Changes to a minibinder against ribonuclease HII

The target is ribonuclease HII from Verrucomicrobiota.

Target sequence: MPDLALESHHRLNGCLRIAGVDEAGRGPLAGPVVAAAVILPADYQHARLNDSKKLTAAVRGELHAEITGDDRILSAFALATVEEIDRLNILRATHLAMARAVEALVVKAGGAPDMVLIDGLPVRNFAWPQQAVVKGDSLSLSIAAASIIAKVERDRIMHGLDAGFPHYGFAGHKGYGTAAHLAALQDHGPSPHHRRSFQPVAQLTLAL

Starting binder: MREFREAIREAGVEISPELERALERVERDARERGITEFDRKSRGFFAAMLMLEAPLEQAANPKLQALMSRFLAQ

Structure prediction before any mutation:
Amino acid sequence: MPDLALESHHRLNGCLRIAGVDEAGRGPLAGPVVAAAVILPADYQHARLNDSKKLTAAVRGELHAEITGDDRILSAFALATVEEIDRLNILRATHLAMARAVEALVVKAGGAPDMVLIDGLPVRNFAWPQQAVVKGDSLSLSIAAASIIAKVERDRIMHGLDAGFPHYGFAGHKGYGTAAHLAALQDHGPSPHHRRSFQPVAQLTLAL
Amino acid sequence: MREFREAIREAGVEISPELERALERVERDARERGITEFDRKSRGFFAAMLMLEAPLEQAANPKLQALMSRFLAQ
């Protein structure tokens, strides 16, 4: 269950602003990867964030509203586009989105974080001090809050795309490679929002 | 889509030449897909596309992000 232990450790070592960072959308065949950055107050408590992996879409939406509506919490998000994913690769695009999310957070906060807790692996060429935390959304409340923002914002973008690209089912599968999505790719070919560097999208474009 | 641009200005976002070019692409893409009105059913599409098309600095603008997130939340 995530808590503030990692954040408190850094506070005891002189850090004042500690941000958590996570992404959503590394696996889908379509759409951007989204990253979010969150600074929580030192005394933050939230029972439902302690169980973030079991959350429904409805509960995630409620938590997103609570996080973004609380004036003691600073949060921002950013994305890397399909073009950037195809040009760089998914790992580098994810790290670009994470850096962009922290940059946006700095603007809102009026200053840089003293430490950034990153879900997963270290970010290359990162402008701020960082600690990479494997399964960080299960350990850090700041990372768990960032995971909620990234997931909700990415899901909303994919839902919005469905109106203009209704054949693929983006509102339901959010770009993931479900059987229905793969069938739609066969029937209609890739849209501009498909990651052409990802299998099976790459395999399909070569066959066509 | 005068209404989408009007909403952006009302949120306090200046429409720079770079943002104007992104808006033109979004509006063209909407028309190509048969979306000719900015309304409750389509505002999520316009917001999603603008977030994907806008230059990085504009996409990071807090006022623009808040507006787009509101349209995306429906």
């Amino acid at each position: 269950m995530p808590d503030l232990a990692l954040e408190s450790h850094h506070r005891l070592n002189g850090c004042l602003r500690i941000a958590g960072v996570d992404e959503a959308g590394r696996g889908p065949l379509a759409g951007p990867v989204v990253a979010a950055a969150v600074i929580l107050p030192a005394d933050y408590q939230h029972a439902r964030l302690n169980d973030s992996k079991k959350l429904t879409a409805a509960v995630r939406g409620e938590l997103h509203a609570e996080i973004t509506g609380d004036d003691r919490i600073l949060s921002a998000f950013a994305l890397a586009t399909v073009e950037e994913i195809d040009r760089l690769n998914i790992l580098r695009a994810t790290h670009l989105a994470m850096a962009r999310a922290v940059e946006a957070l700095v603007v809102k906060a009026g200053g840089a974080p003293d430490m950034v807790l990153i879900d997963g692996l270290p970010v290359r060429n990162f402008a701020w001090p960082q600690q990479a935390v494997v399964k960080g959304d299960s350990l850090s409340l700041s990372i768990a809050a960032a995971s909620i923002i990234a997931k909700v914002e990415r899901d909303r973008i994919m839902h919005g795309l469905d109106a203009g690209f209704p054949h693929y089912g983006f509102a339901g599968h959010k770009g993931y490679g479900t059987a229905a999505h793969l069938a739609a790719l066969q029937d209609h070919g890739p849209s501009p929002h498909h990651r052409r560097s990802f299998q099976p999208v790459a395999q399909l474009t070569l066959a066509l | 889509m005068r209404e989408f641009r009007e909403a952006i200005r009302e949120a306090g976002v200046e429409i720079s030449p770079e943002l104007e070019r992104a808006l033109e692409r979004v509006e063209r893409d909407a028309r190509e897909r048969g979306i000719t009105e900015f309304d409750r059913k389509s505002r999520g599409f316009f917001a999603a596309m603008l977030m994907l098309e806008a230059p990085l600095e504009q996409a990071a603008n807090p006022k623009l992000q808040a507006l787009m997130s509101r349209f995306l939340a429906q």

Nothing here is measured: all structures and effects on binding are computed predictions.

Round 1 is A48D, and its predicted effect on binding is unfavorable. A48, in the binder's third helix, lies against I157, G160 and L161 of a target helix. With aspartate, the binder cannot be placed reliably. A larger, charged side chain probably fits poorly in this close, nonpolar spot. The starting binder remains the working design.

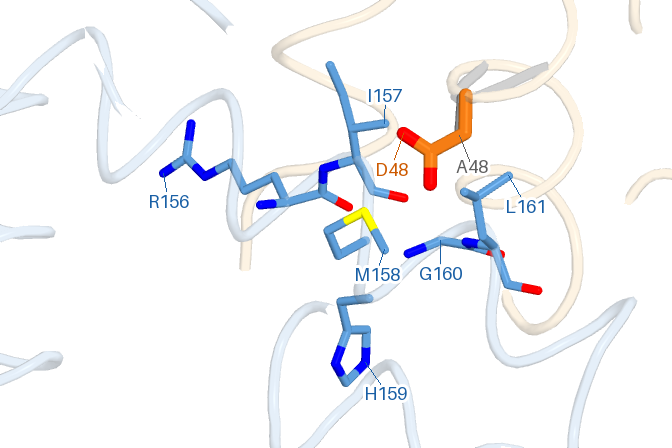
A48D laid onto the earlier pose near target I157, G160 and L161, with the old side chain gray, the new one orange and target residues blue. Here and below, any dashes link polar atoms that lie close in one sampled model; the text goes by what most predictions agree on, which may be fewer bonds.

In round 2, the binder bearing R33W is predicted to stick far worse than the working design. R33, in the second helix, rests on target G164 and F165, where a helix gives way to a loop. Tryptophan leaves the binding position uncertain, perhaps because its rigid rings cannot follow the surface as arginine's flexible chain does. R33 stays.

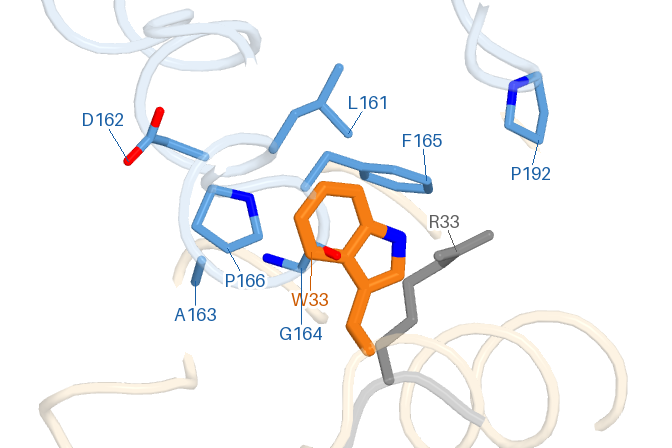
R33W laid onto the earlier pose, near target G164, F165 and P192.

Following Q65V in round 3, the binder is expected to bind more weakly. Q65, in the fifth helix, leans on target F77 and hydrogen bonds to its backbone in a strand. Valine's side chain cannot make that bond, which may explain why no dependable complex emerges. The change is dropped.

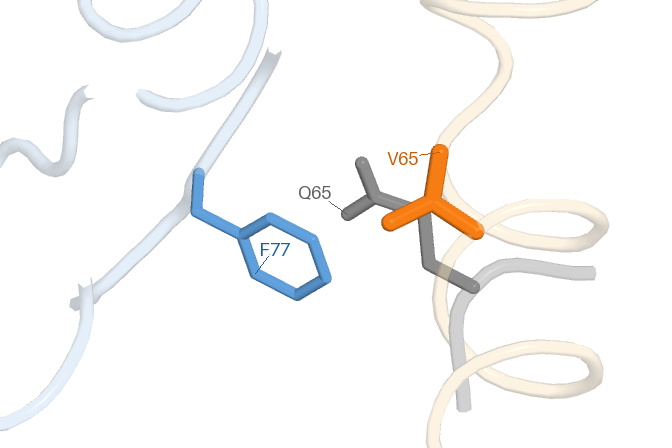
Q65V beside target F77.

Round 4 puts S42T in the binder and greatly strengthens predicted binding. Neither serine nor threonine makes lasting contact with the target from this loop, though elsewhere binder A60 now meets target A104. The extra methyl group may steady the loop, but the contacts do little to explain so large a gain. S42T enters the working design.

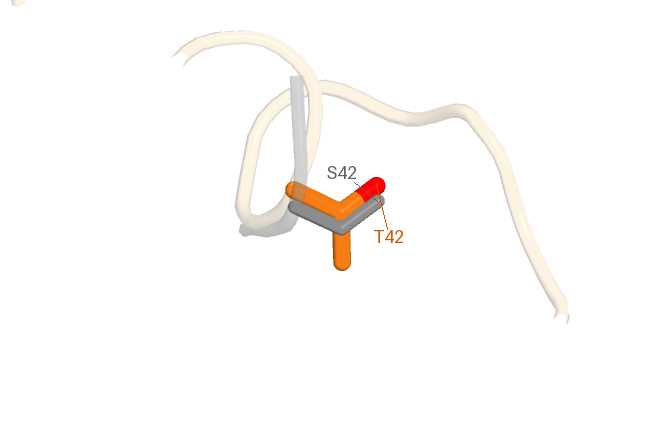
S42T, with no target residue close enough to draw.

For E6R in round 5, the computed effect on binding is strongly unfavorable. This position in the first helix has no stable contact with the target before or after, so the interface offers no explanation. Reversing the charge might upset electrostatics within the binder. E6 is retained.

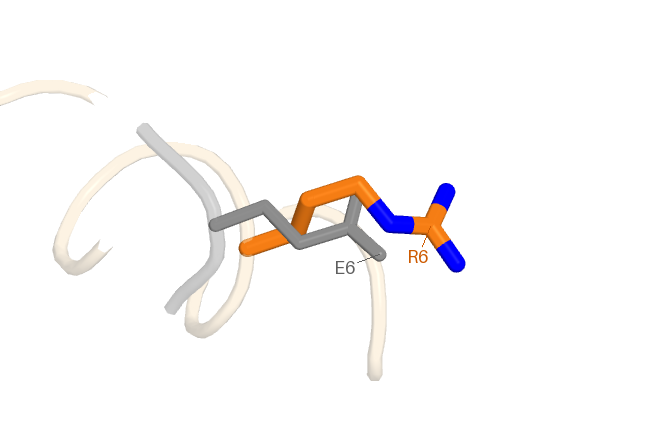
E6R, with no target residue in drawing range.

In round 6, the binder with Q65I holds the target less well than the working design in the prediction. Isoleucine still touches target F77, but the backbone hydrogen bond is gone, as is the contact of binder A60 with target A104. Together with valine, this suggests that nonpolar packing cannot replace glutamine's amide. Q65 stays.

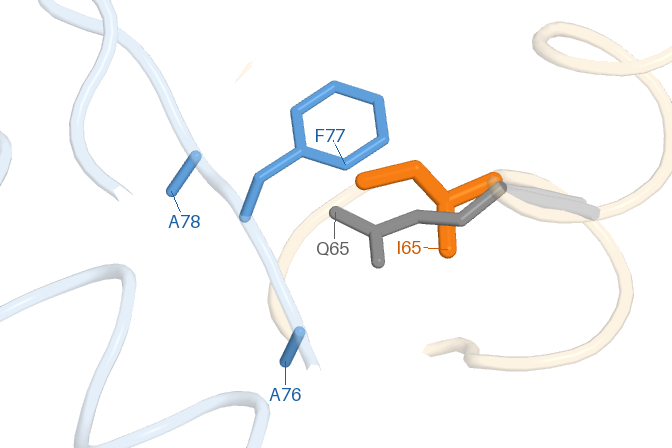
Q65I beside target A76, F77 and A78.

After R33V in round 7, modelled binding is much weaker. Arginine's packing against target G164 and F165 gives way to an uncertain placement of the whole binder. Valine is small, so excess bulk cannot be the only difficulty here; it may simply lack the reach. The change is set aside.

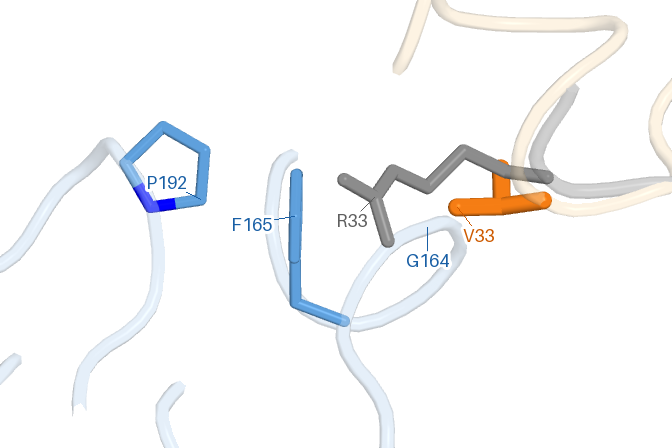
R33V laid onto the earlier pose, near target G164, F165 and P192.

Round 8 introduces S16P, which sharply weakens predicted binding. S16 sits in a binder loop without a persistent target contact, and the proline variant has no reliable docking position. Proline restricts the backbone and removes its amide hydrogen, so a distorted loop is plausible, though the contacts do not show a cause. S16 remains.

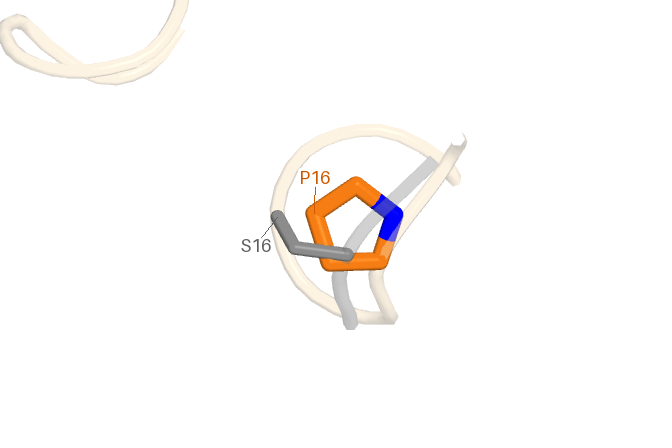
S16P, with no target residue near enough to show.

The predicted effect of R33N in round 9 is strongly unfavorable. Where arginine lies along target G164 and F165, asparagine leaves the binder without a well-defined position. Polarity alone seems insufficient, since asparagine lacks both arginine's length and its charge. R33 is kept.

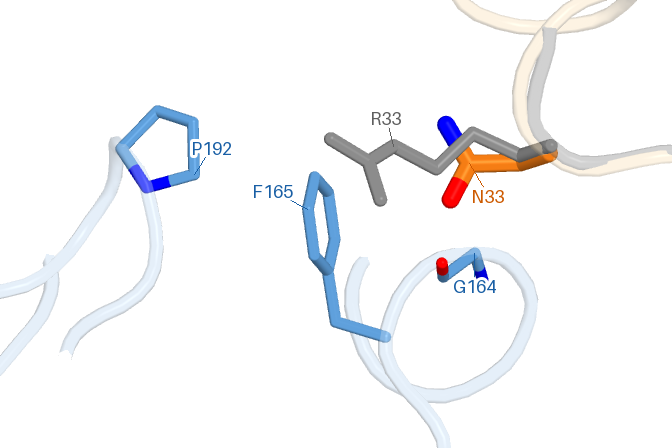
R33N laid onto the earlier pose, near target G164, F165 and P192.

In round 10, the binder bearing A48T is expected to stick far worse than the working design. Alanine fits against target I157, G160 and L161, whereas threonine yields no trustworthy arrangement. Since uncharged threonine and charged aspartate both fare badly, the likely problem is added size or polarity in a tight space. A48 is kept.

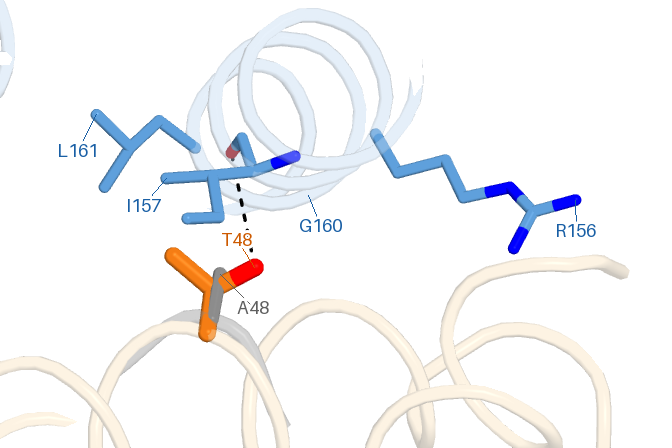
A48T beside target R156, I157, G160 and L161.

Following L56A in round 11, the binder is predicted to bind about as strongly as before. Both side chains reach target R100 from the fourth helix, suggesting that leucine's bulk is dispensable. Binder M51 loses target I157 and binder A60 loses target A104, at little apparent cost. With no clear gain, L56 stays.

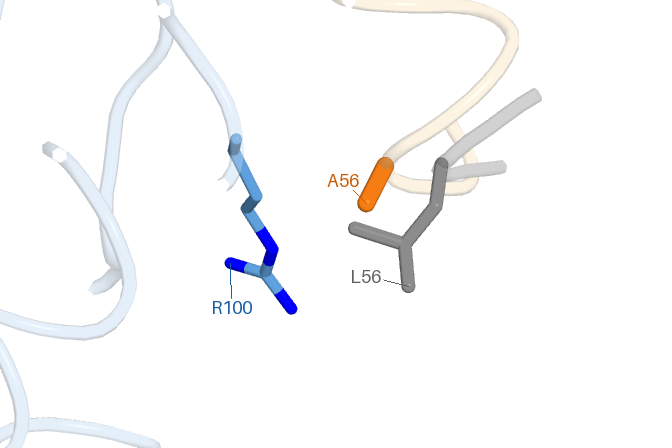
L56A beside target R100.

Round 12 places F45S in the binder and greatly weakens modelled binding. The F45 ring, in the third helix, covers target G160, L161, G164 and F165; with serine, the complex becomes uncertain. The two glycines have no side chains and probably leave a shallow hollow that a ring fills and a small hydroxyl cannot. F45 is retained.

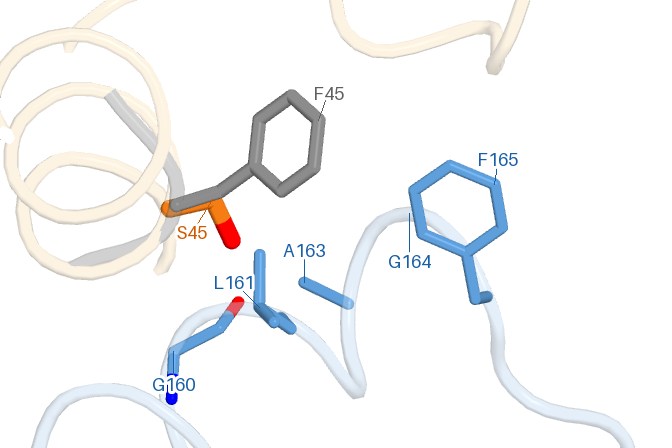
F45S laid onto the earlier pose, near target G160, L161, G164 and F165.

Round 13 is A60M, and its computed effect on binding is roughly null. Alanine, in the fourth helix, touches target A104, while the longer methionine also reaches target R100 and E103. Brushing these charged residues may offer a nonpolar side chain little benefit. The working design keeps A60.

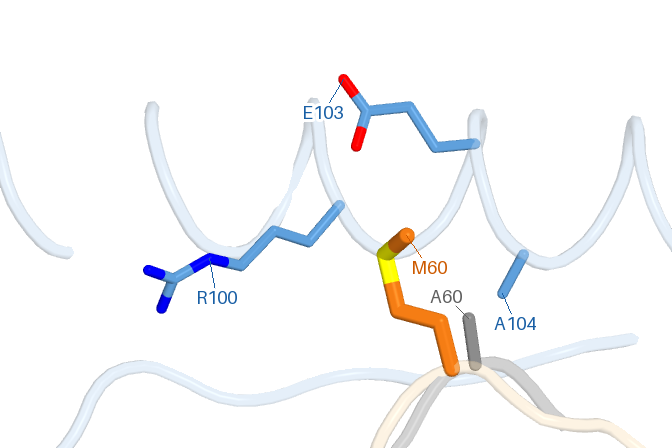
A60M beside target R100, E103 and A104.

In round 14, the binder carrying R33E is predicted to hold the target far less well than the working design. Glutamate replaces the side chain resting on target G164 and F165 with a shorter one of opposite charge, and no dependable placement results. Taken with tryptophan, valine and asparagine, this points to arginine's long, flexible chain, its positive charge, or both. R33 stays.

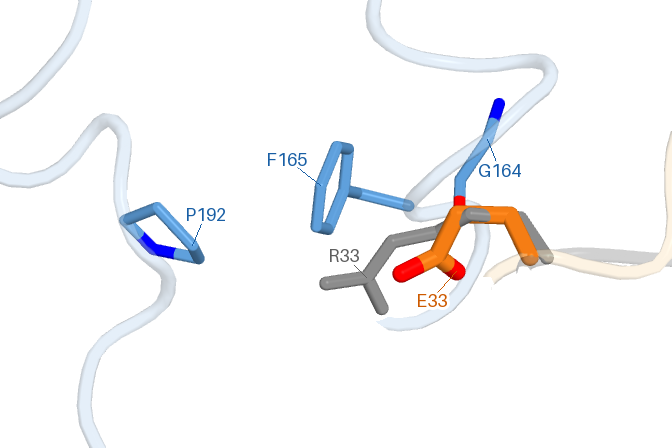
R33E beside target G164, F165 and P192.

After Q58T in round 15, the binder is expected to bind much more strongly. Neither residue keeps a contact with the target from this spot in the fourth helix, but the packing shifts elsewhere. Binder M51 gains target L79, and binder P55 gains target L79 and T81. Meanwhile, binder F45, A48 and A60 lose target L161, G160 and A104, respectively. The benefit is probably indirect, perhaps from a closer fit along the target strand carrying L79. Q58T joins S42T in the working design.

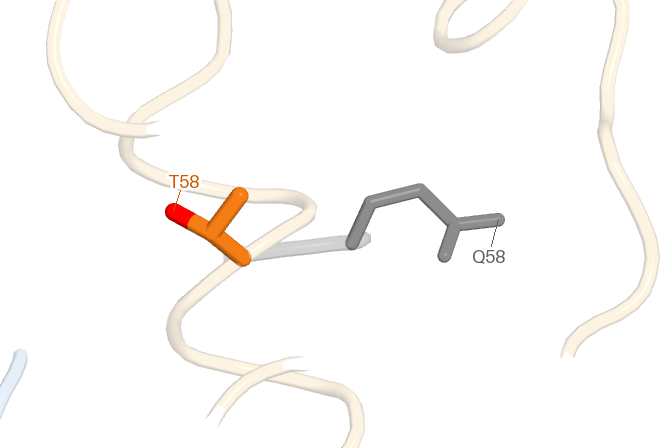
Q58T, with no target residue close enough to draw.

Round 16 introduces L72Y, which weakens predicted binding. Like leucine, tyrosine meets target R156 and I157 from the fifth helix. Binder F45 and A48 regain target L161 and G160, and binder L52 picks up target I157, but binder M49, M51 and A59 lose target L161, I157 and A78, respectively. The larger ring may nudge the binder into a poorer fit, though these mixed shifts do not establish a cause. L72 remains.

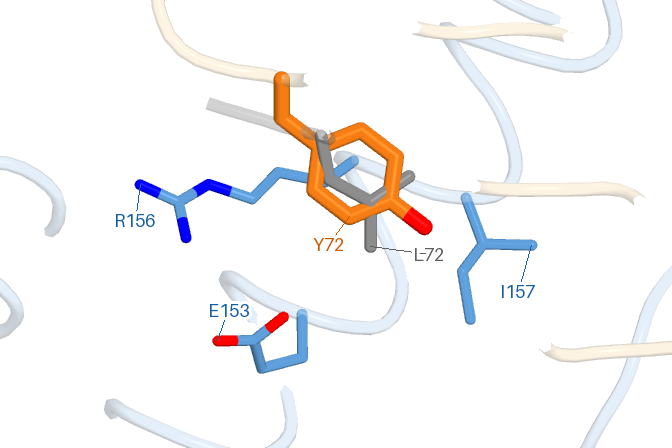
L72Y beside target E153, R156 and I157.

The best design overall is S42T+Q58T, predicted to bind far better than the starting binder and with a confidently modelled interface.

Final binder: MREFREAIREAGVEISPELERALERVERDARERGITEFDRKTRGFFAAMLMLEAPLETAANPKLQALMSRFLAQ

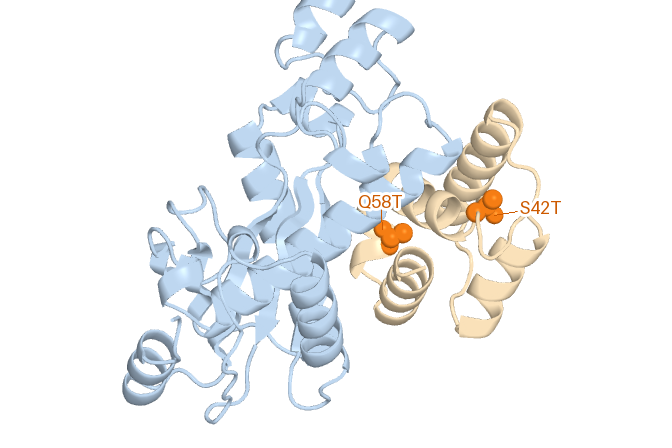
The final complex, with the target pale blue, the binder pale orange and the side chains from S42T+Q58T as orange spheres.

The predictions favor a nonpolar helix face laid over the target stretch from I157 to F165. On the binder, that means a large hydrophobic ring at F45, a small side chain at A48, and the untested M49, M51 and L52, which extend the patch to target P32, F77, L79 and H193. Around this core, they favor arginine at binder position 33 against target G164 and F165, glutamine at 65 to hydrogen bond with the backbone of target F77, and leucine over tyrosine at 72. Binder S69, also untested, adds a hydrogen bond to target E153.

Threonine is favored at binder positions 42 and 58, apparently for indirect reasons, while alanine at 56 and methionine at 60 make little difference. The predictions argue against a larger, polar residue at 48, a small polar one at 45, a branched nonpolar one at 65, and every tested replacement of R33. E6R and S16P are also best avoided, since even positions without a lasting target contact can carry a large predicted cost.